How does a binder grip a surface where long, charged side chains lie beside small nonpolar patches? The patches offer something to bury, but covering them also takes water away from the neighbouring charges. This site, on a putative ArsR-family transcriptional regulator from Azospirillum, poses that problem across a stretch of strands and loops. All structures and outcomes described here are computed, so they are plausible predictions that no measurement has verified.

Target sequence: MPIADTEIADVARLLAILGEPSRLRIVRAVWERPQAVNRIVEATGLKQANVSKQLGCLVEAGILGRRRDGVSVIYFIALPLVRDLCRLVCAGVRQINDGKARMPPNEEVQRV

Starting design: SLVTEEELDAAFNRAMKAFDNFYSFLDEYKAKKENGDDDDDDDDEEILKALKAQKDYDFEQFKAAYEAYAAQ

Computed backbone of the complex, before any changes:
């Protein structure tokens, strides 16, 4: 099936947004339950200003949602595919690392 | 059918209360295990299982409502 250039760009943008380590730490911080910013700061060890900026980016991208709860804003994973994507990528990374651990160091060619 | 903002807020509040109930009980359960107190352990595990199921259900209902609200 042909893919339009804009569809390729949208896919690349979503993956690039998730492909940032601070954003992955934030996604992990809200994985088990919805969280306020102070809890995400505690869980990630990142500075609050950085966390707030990254949360804004993740909400704008539709990856996270947010709802006000009294004086706090609570963040949660809003895009259902993010859970499946992250599980699949983590499993894939573990498989790749297991294959590398069984290979001698400095393999001349690492392909397919 | 459409989801109102009031329905979405109610589902959110219900889910948040269910999370609070589960994690409050879980914390007390863990404290009992650390002290070696196992009185009513089977009853506590049944309660914990029910609270976990309730939070999972209420949060799934909220997420479904959120998706429907965002799509309209």
């Amino acid at each position: 099936m042909p893919i339009a250039d804009t569809e390729i760009a949208d896919v690349a943008r979503l993956l690039a947004i998730l492909g940032e380590p601070s954003r992955l730490r934030i996604v992990r911080a809200v994985w088990e339950r919805p969280q306020a910013v102070n809890r995400i700061v505690e869980a990630t060890g990142l500075k609050q200003a950085n966390v707030s900026k990254q949360l804004g980016c993740l909400v704008e991208a539709g990856i996270l949602g947010r709802r006000r709860d009294g004086v706090s804003v609570i963040y949660f994973i809003a895009l259902p595919l993010v859970r499946d994507l992250c599980r699949l990528v983590c499993a894939g990374v573990r498989q790749i690392n297991d294959g590398k651990a069984r290979m001698p160091p400095n393999e001349e060619v690492q392909r397919v | 059918s459409l989801v109102t903002e009031e329905e979405l807020d109610a589902a959110f509040n219900r889910a948040m209360k269910a999370f609070d109930n589960f994690y409050s009980f879980l914390d007390e359960y863990k404290a009992k295990k650390e002290n070696g107190d196992d009185d009513d352990d089977d009853d506590d595990e049944e309660i914990l299982k029910a609270l976990k199921a309730q939070k999972d259900y209420d949060f799934e209902q909220f997420k479904a409502a959120y998706e429907a609200y965002a799509a309209q």

The 72-residue binder meets the target with two helices. From the first, Leu8, Asp9 and Phe12 gather around the target's strand residue Arg67, while Met16, Phe19 and Tyr23 cover the target loop carrying Arg33 and Pro34. From the second, Phe59, Phe62 and Tyr66 surround the target's Phe76, with Lys63 and Glu67 nearby. Each candidate is built from and compared with the reference, meaning the best design so far, initially this one.

With F62Y in place, the binder is predicted to bind the target far worse. Its Phe62 lies against the target's Arg67 and Phe76, whereas the tyrosine version has no reliable placement. Only a hydroxyl has been added, which suggests too little room or no hydrogen-bond partner at the ring's tip.

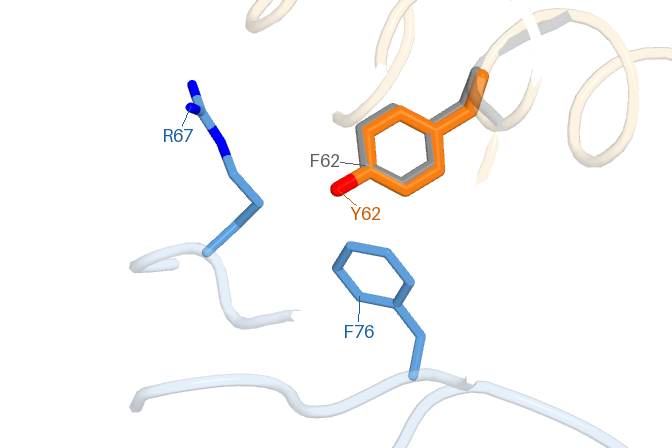
F62Y overlaid on the reference pose near target Arg67 and Phe76, with the old side chain gray, the new one orange and target residues blue. These views use one predicted model apiece and draw its polar contacts as dashes; the text counts only contacts that most of the models share.

Upon F19A, the complex is predicted to form far less readily. The binder's Phe19 covers the target's Arg33 and Pro34, both good partners for an aromatic face. With alanine, no dependable arrangement emerges, perhaps because a methyl group covers so little of that loop.

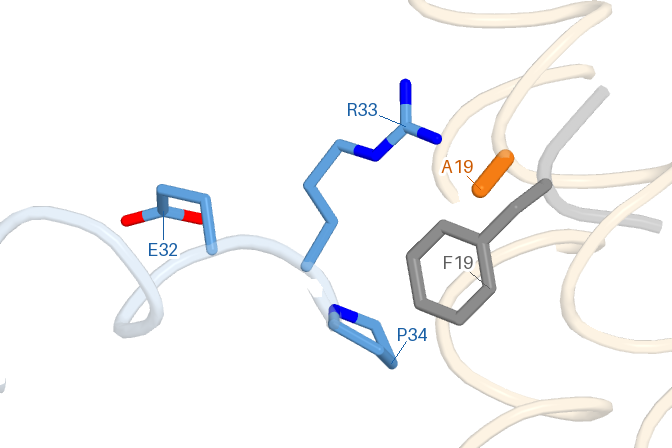
F19A beside target Glu32, Arg33 and Pro34.

The binder bearing Y23W+F62M is expected to fall far short of the reference. One substitution enlarges the ring resting on the target's Arg33, and the other removes the ring from its Arg67 and Phe76. The binding geometry becomes uncertain, and either change could be responsible.

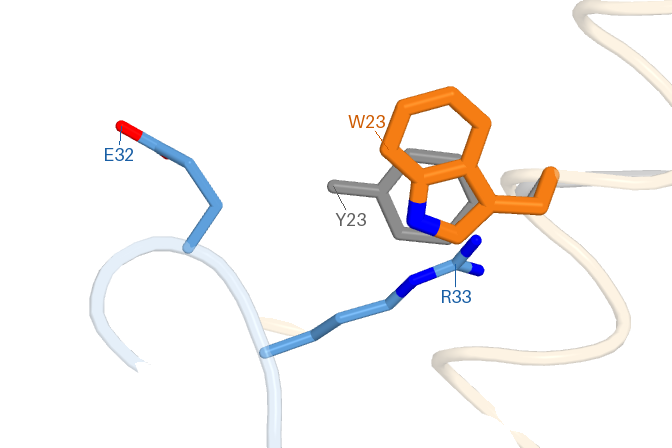
Y23W on the reference pose, with target Glu32 and Arg33.

With E6K in place, the binder is predicted to bind about as well as before. Neither glutamate nor lysine at this first-helix position keeps a contact with the target, which probably explains why reversing the charge matters so little. The reference is unchanged.

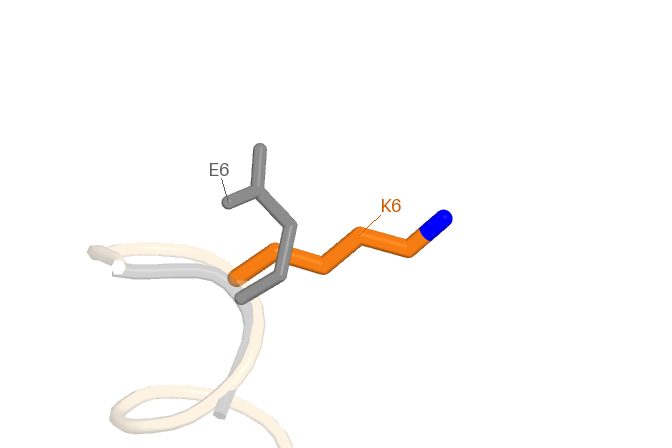
E6K, with no target residue close enough to draw.

Upon L8F+Y23W, the complex is expected to form far less readily. Larger side chains replace the binder's Leu8, against target Arg67, and Tyr23, against target Arg33, and no clear pose remains. Crowding is possible, but although Y23W has now appeared in two poor pairs, neither isolates it.

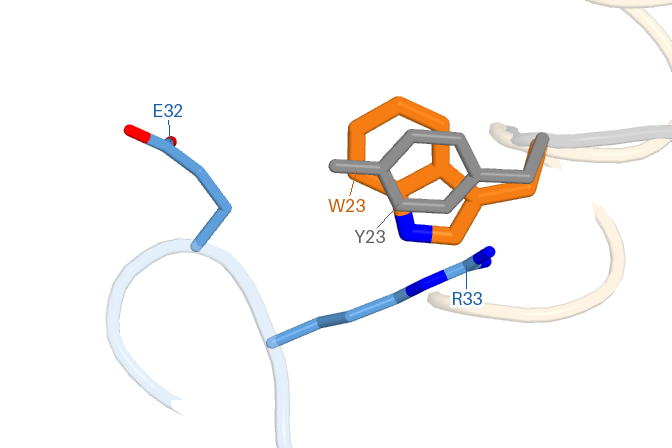
Y23W overlaid on the reference pose by target Glu32 and Arg33.

The binder bearing F12H+K63M is predicted to underperform the reference by a wide margin. Histidine puts a smaller, polar ring where the binder's Phe12 meets target Arg67 and Ile74, while methionine removes a positive charge near target Arg83. The candidate has no trustworthy pose, so any benefit from losing that charge cannot be seen.

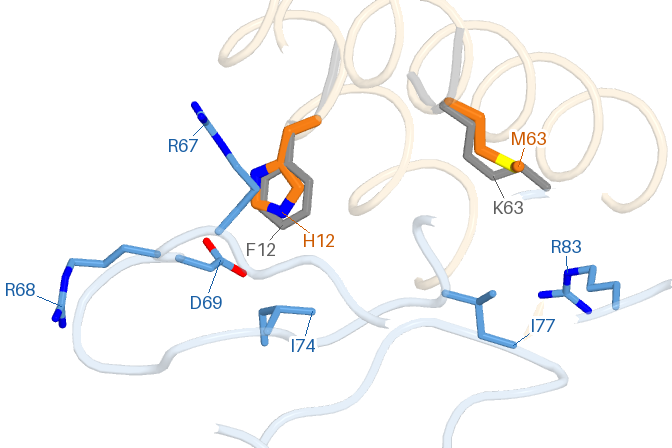
F12H+K63M on the reference pose, with target residues including Arg67, Ile74 and Arg83.

With F59M+Y66E in place, the binder is expected to bind far worse. Its Phe59 touches the target's Pro34 and Phe76, and its Tyr66 touches Phe76 and Ala78. Both rings go at once, a carboxylate arrives at a nonpolar patch, and the binder finds no convincing position. This pair alone cannot apportion the damage.

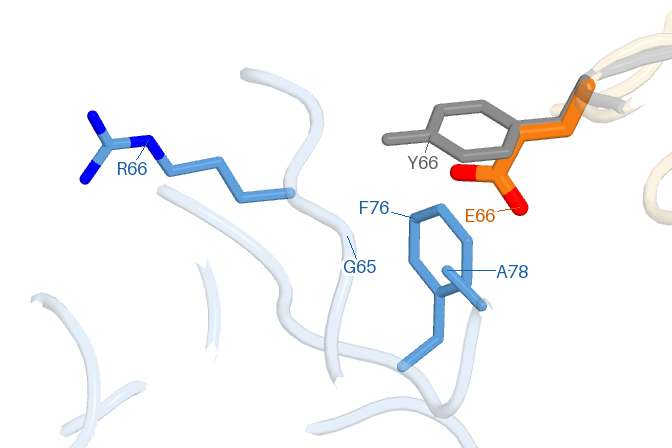
Y66E overlaid on the reference pose near target Gly65, Arg66, Phe76 and Ala78.

Upon Y23Q, the complex is predicted to form less readily. The binder's Tyr23 leans on target Arg33, but glutamine holds no lasting contact. A new salt bridge from binder Glu5 to target Arg67 does not appear to compensate, suggesting that the ring's cover of Arg33 is useful.

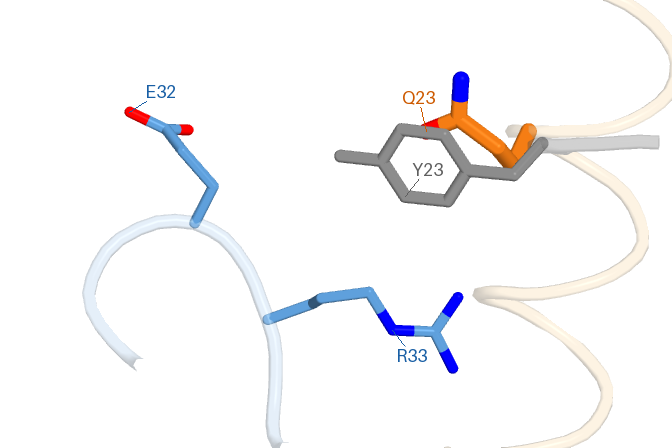
Y23Q next to target Glu32 and Arg33.

The binder bearing K63V is predicted to outperform the reference. Its Lys63 sits near the like charge of target Arg83, whereas valine nestles against target Ala78 and Pro80. The binder's Tyr66 also gains contact with target Gly65. The likely gain is twofold, as a repulsion disappears and a compact nonpolar group fits the loop. This candidate becomes the reference.

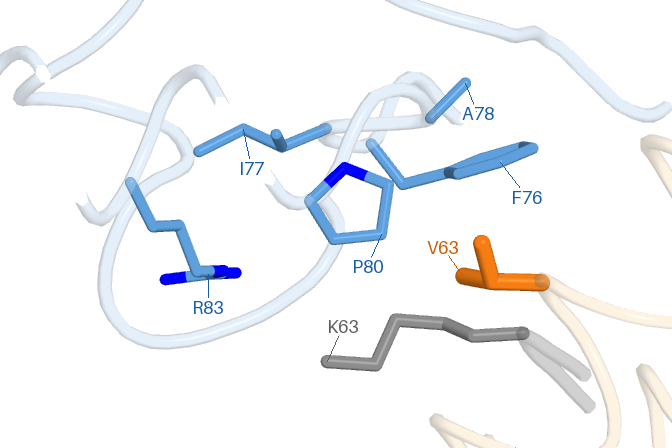
K63V among target Phe76, Ile77, Ala78, Pro80 and Arg83.

With F19G in place, the binder is predicted to bind worse than this new reference. Glycine gives up the ring's hold on target Arg33 and Pro34, and the binder's Tyr66 loses touch with target Arg67. Glycine also tends to loosen helices. The contacts do not explain why the penalty is milder than alanine's, though the references differ.

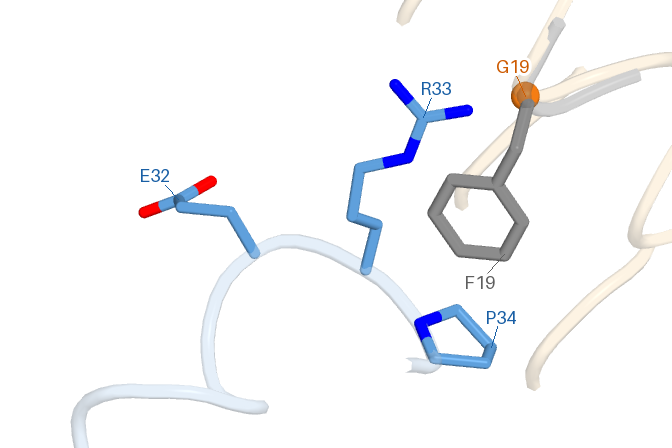
F19G facing target Glu32, Arg33 and Pro34.

Upon F19N, the complex is expected to form far less readily. Asparagine only grazes target Glu32, Arg33 and Pro34, and a salt bridge between binder Asp20 and target Arg33 disappears. A short polar amide seems no replacement for a broad ring, even on a loop this charged.

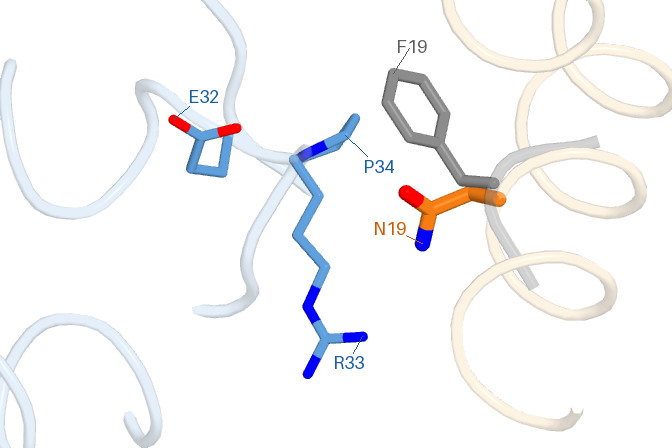
F19N alongside target Glu32, Arg33 and Pro34.

The binder bearing F12M is predicted to trail the reference by a long way. In the reference, its Phe12 spans target Arg67, Asp69 and Ile74. Methionine instead meets target Phe76 and Ala78, because the binder adopts a different pose. The ring may therefore help set the alignment of the whole interface.

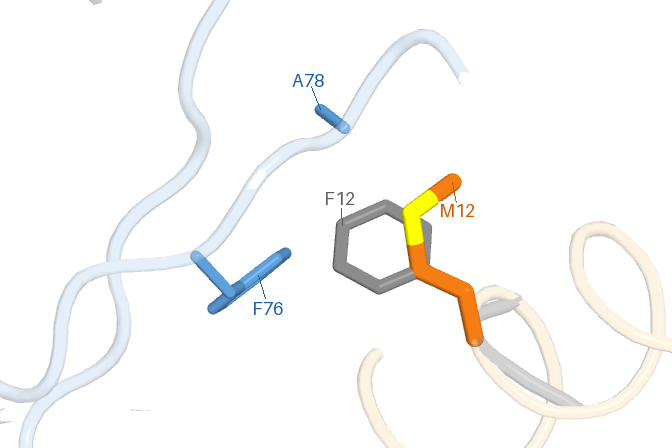
F12M near target Phe76 and Ala78, with the old binder laid onto the new pose.

With F12Y+F19E in place, the binder is expected to bind far worse. A hydroxyl joins the ring beside target Arg67, Asp69 and Ile74, and a carboxylate replaces the ring over target Arg33 and Pro34. No credible pose results. Losing Phe19 could be enough to account for this, so tyrosine's own effect remains unknown.

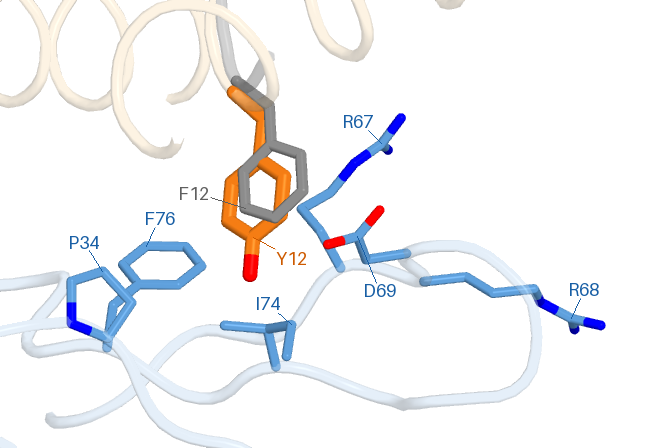
F12Y on the reference pose, with target residues including Arg67, Asp69 and Ile74.

Upon L8N+D9G, the complex is predicted to form far less readily. The target's Arg67 has a nonpolar contact with binder Leu8 and a salt bridge with binder Asp9. Both side chains give way to residues that favor helices poorly, and the placement becomes unreliable. Lost contacts and a weakened helix could each contribute.

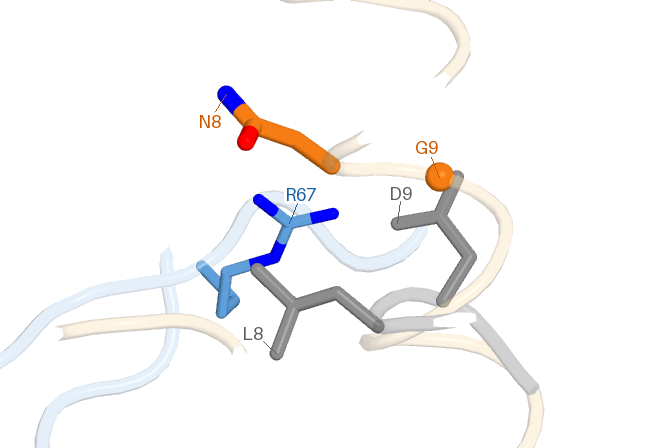
L8N+D9G overlaid on the reference pose at target Arg67.

The binder bearing F59M+E67R is expected to outperform the reference. Methionine keeps the contacts of the binder's Phe59 with target Pro34 and Phe76. The binder's Glu67 has no persistent contact in this reference, but arginine there hydrogen-bonds to the backbone of target Ala78 and lies along Pro80. Binder Met16 loses contact with target Ile74. The arginine's reach is an appealing explanation, although neither substitution is tested alone. Since methionine is acceptable here, Y66E becomes the likelier cause of the earlier F59M+Y66E result. Both F59M and E67R join K63V in the new reference.

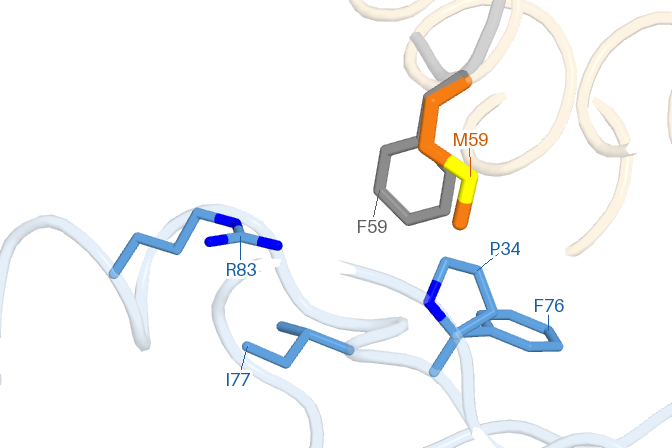
F59M near target Pro34, Phe76, Ile77 and Arg83.

With D9F in place, the binder is predicted to bind far worse. Phenylalanine cannot reproduce the salt bridge from binder Asp9 to target Arg67, and the complex has no well-defined geometry. Rings lie against this arginine from other positions, but this one appears to need the negative charge.

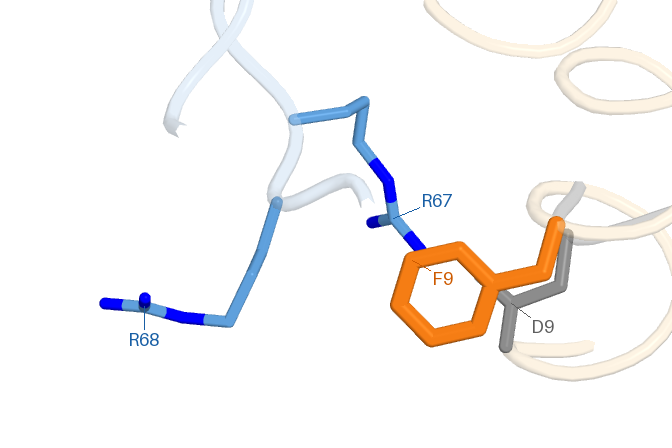
D9F on the reference pose, beside target Arg67 and Arg68.

Upon F12I, the complex is expected to form far less readily. Isoleucine retains the contact with target Arg67 but misses Asp69 and Ile74. Binder Glu5 gains a backbone hydrogen bond with target Arg67, while binder Val63 and Tyr66 part from target Pro80 and Arg67, respectively. As with methionine, being nonpolar seems insufficient without phenylalanine's shape.

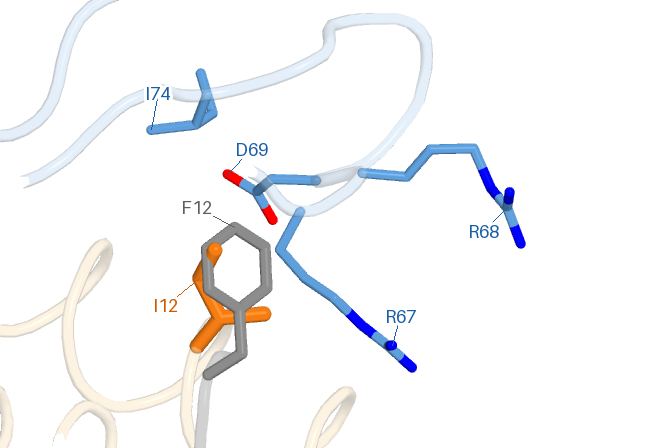
F12I among target Arg67, Arg68, Asp69 and Ile74.

The binder bearing F19A+F22W is predicted to underperform the reference. Alanine still touches target Arg33 but not Pro34. Tryptophan reaches target Glu32, where the binder's Phe22 had no steady partner. Binder Lys52 and Lys55 form salt bridges to that glutamate, and Lys55 also hydrogen-bonds to its backbone. However, binder Tyr23 and Tyr66 lose their hydrogen bonds to the backbones of target Glu32 and Arg66, respectively, and Tyr66 leaves target Arg67. The new contacts apparently fail to repay the losses.

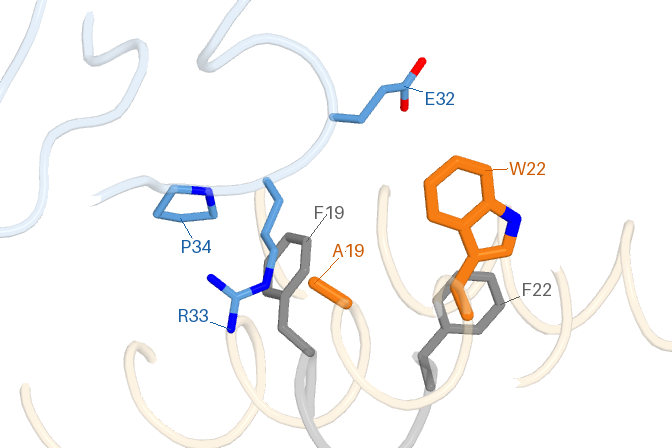
F19A+F22W beside target Glu32, Arg33 and Pro34.

The best design overall carries F59M+K63V+E67R, all on the second helix. It is predicted to bind far better than the starting design, with a confidently modelled interface.

Final design: SLVTEEELDAAFNRAMKAFDNFYSFLDEYKAKKENGDDDDDDDDEEILKALKAQKDYDMEQFVAAYRAYAAQ

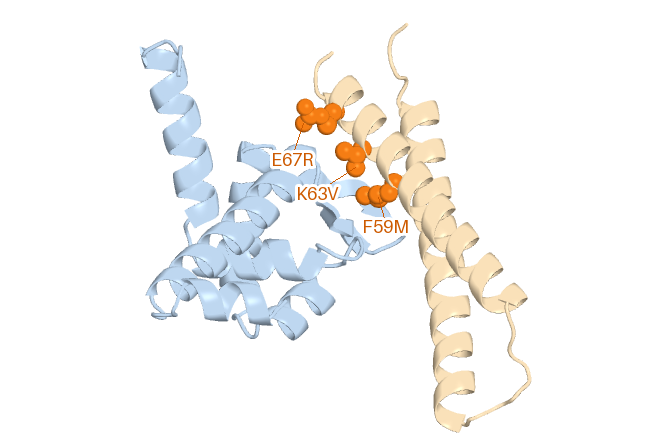
The whole final complex, with the target pale blue, the binder pale orange and side chains that differ from the start as orange spheres.

The predictions favor a binder that lays rings across this target's arginines and nonpolar patches, with polar groups placed to meet specific partners. On the first helix, they favor Phe12 against target Arg67, Asp69 and Ile74, supported by an acidic Asp9 and, less certainly, a nonpolar Leu8 at the same arginine. Over the target's Arg33 and Pro34 they favor Phe19, with Met16 alongside and Tyr23 adding a ring and a hydrogen bond to the backbone of target Glu32.

On the second helix, they favor Phe62 and probably Tyr66 against target Arg67 and Phe76, and a compact nonpolar Val63 by target Ala78 and Pro80. They also favor, as a pair, Met59 at target Pro34 and Phe76 and a binder Arg67 that reaches the backbone of target Ala78. They weigh against small or polar residues at binder position 19, non-aromatic replacements at 12 and 23, loss of the acid at 9, a hydroxyl on the ring at 62, and lysine at 63 beside the target's Arg83.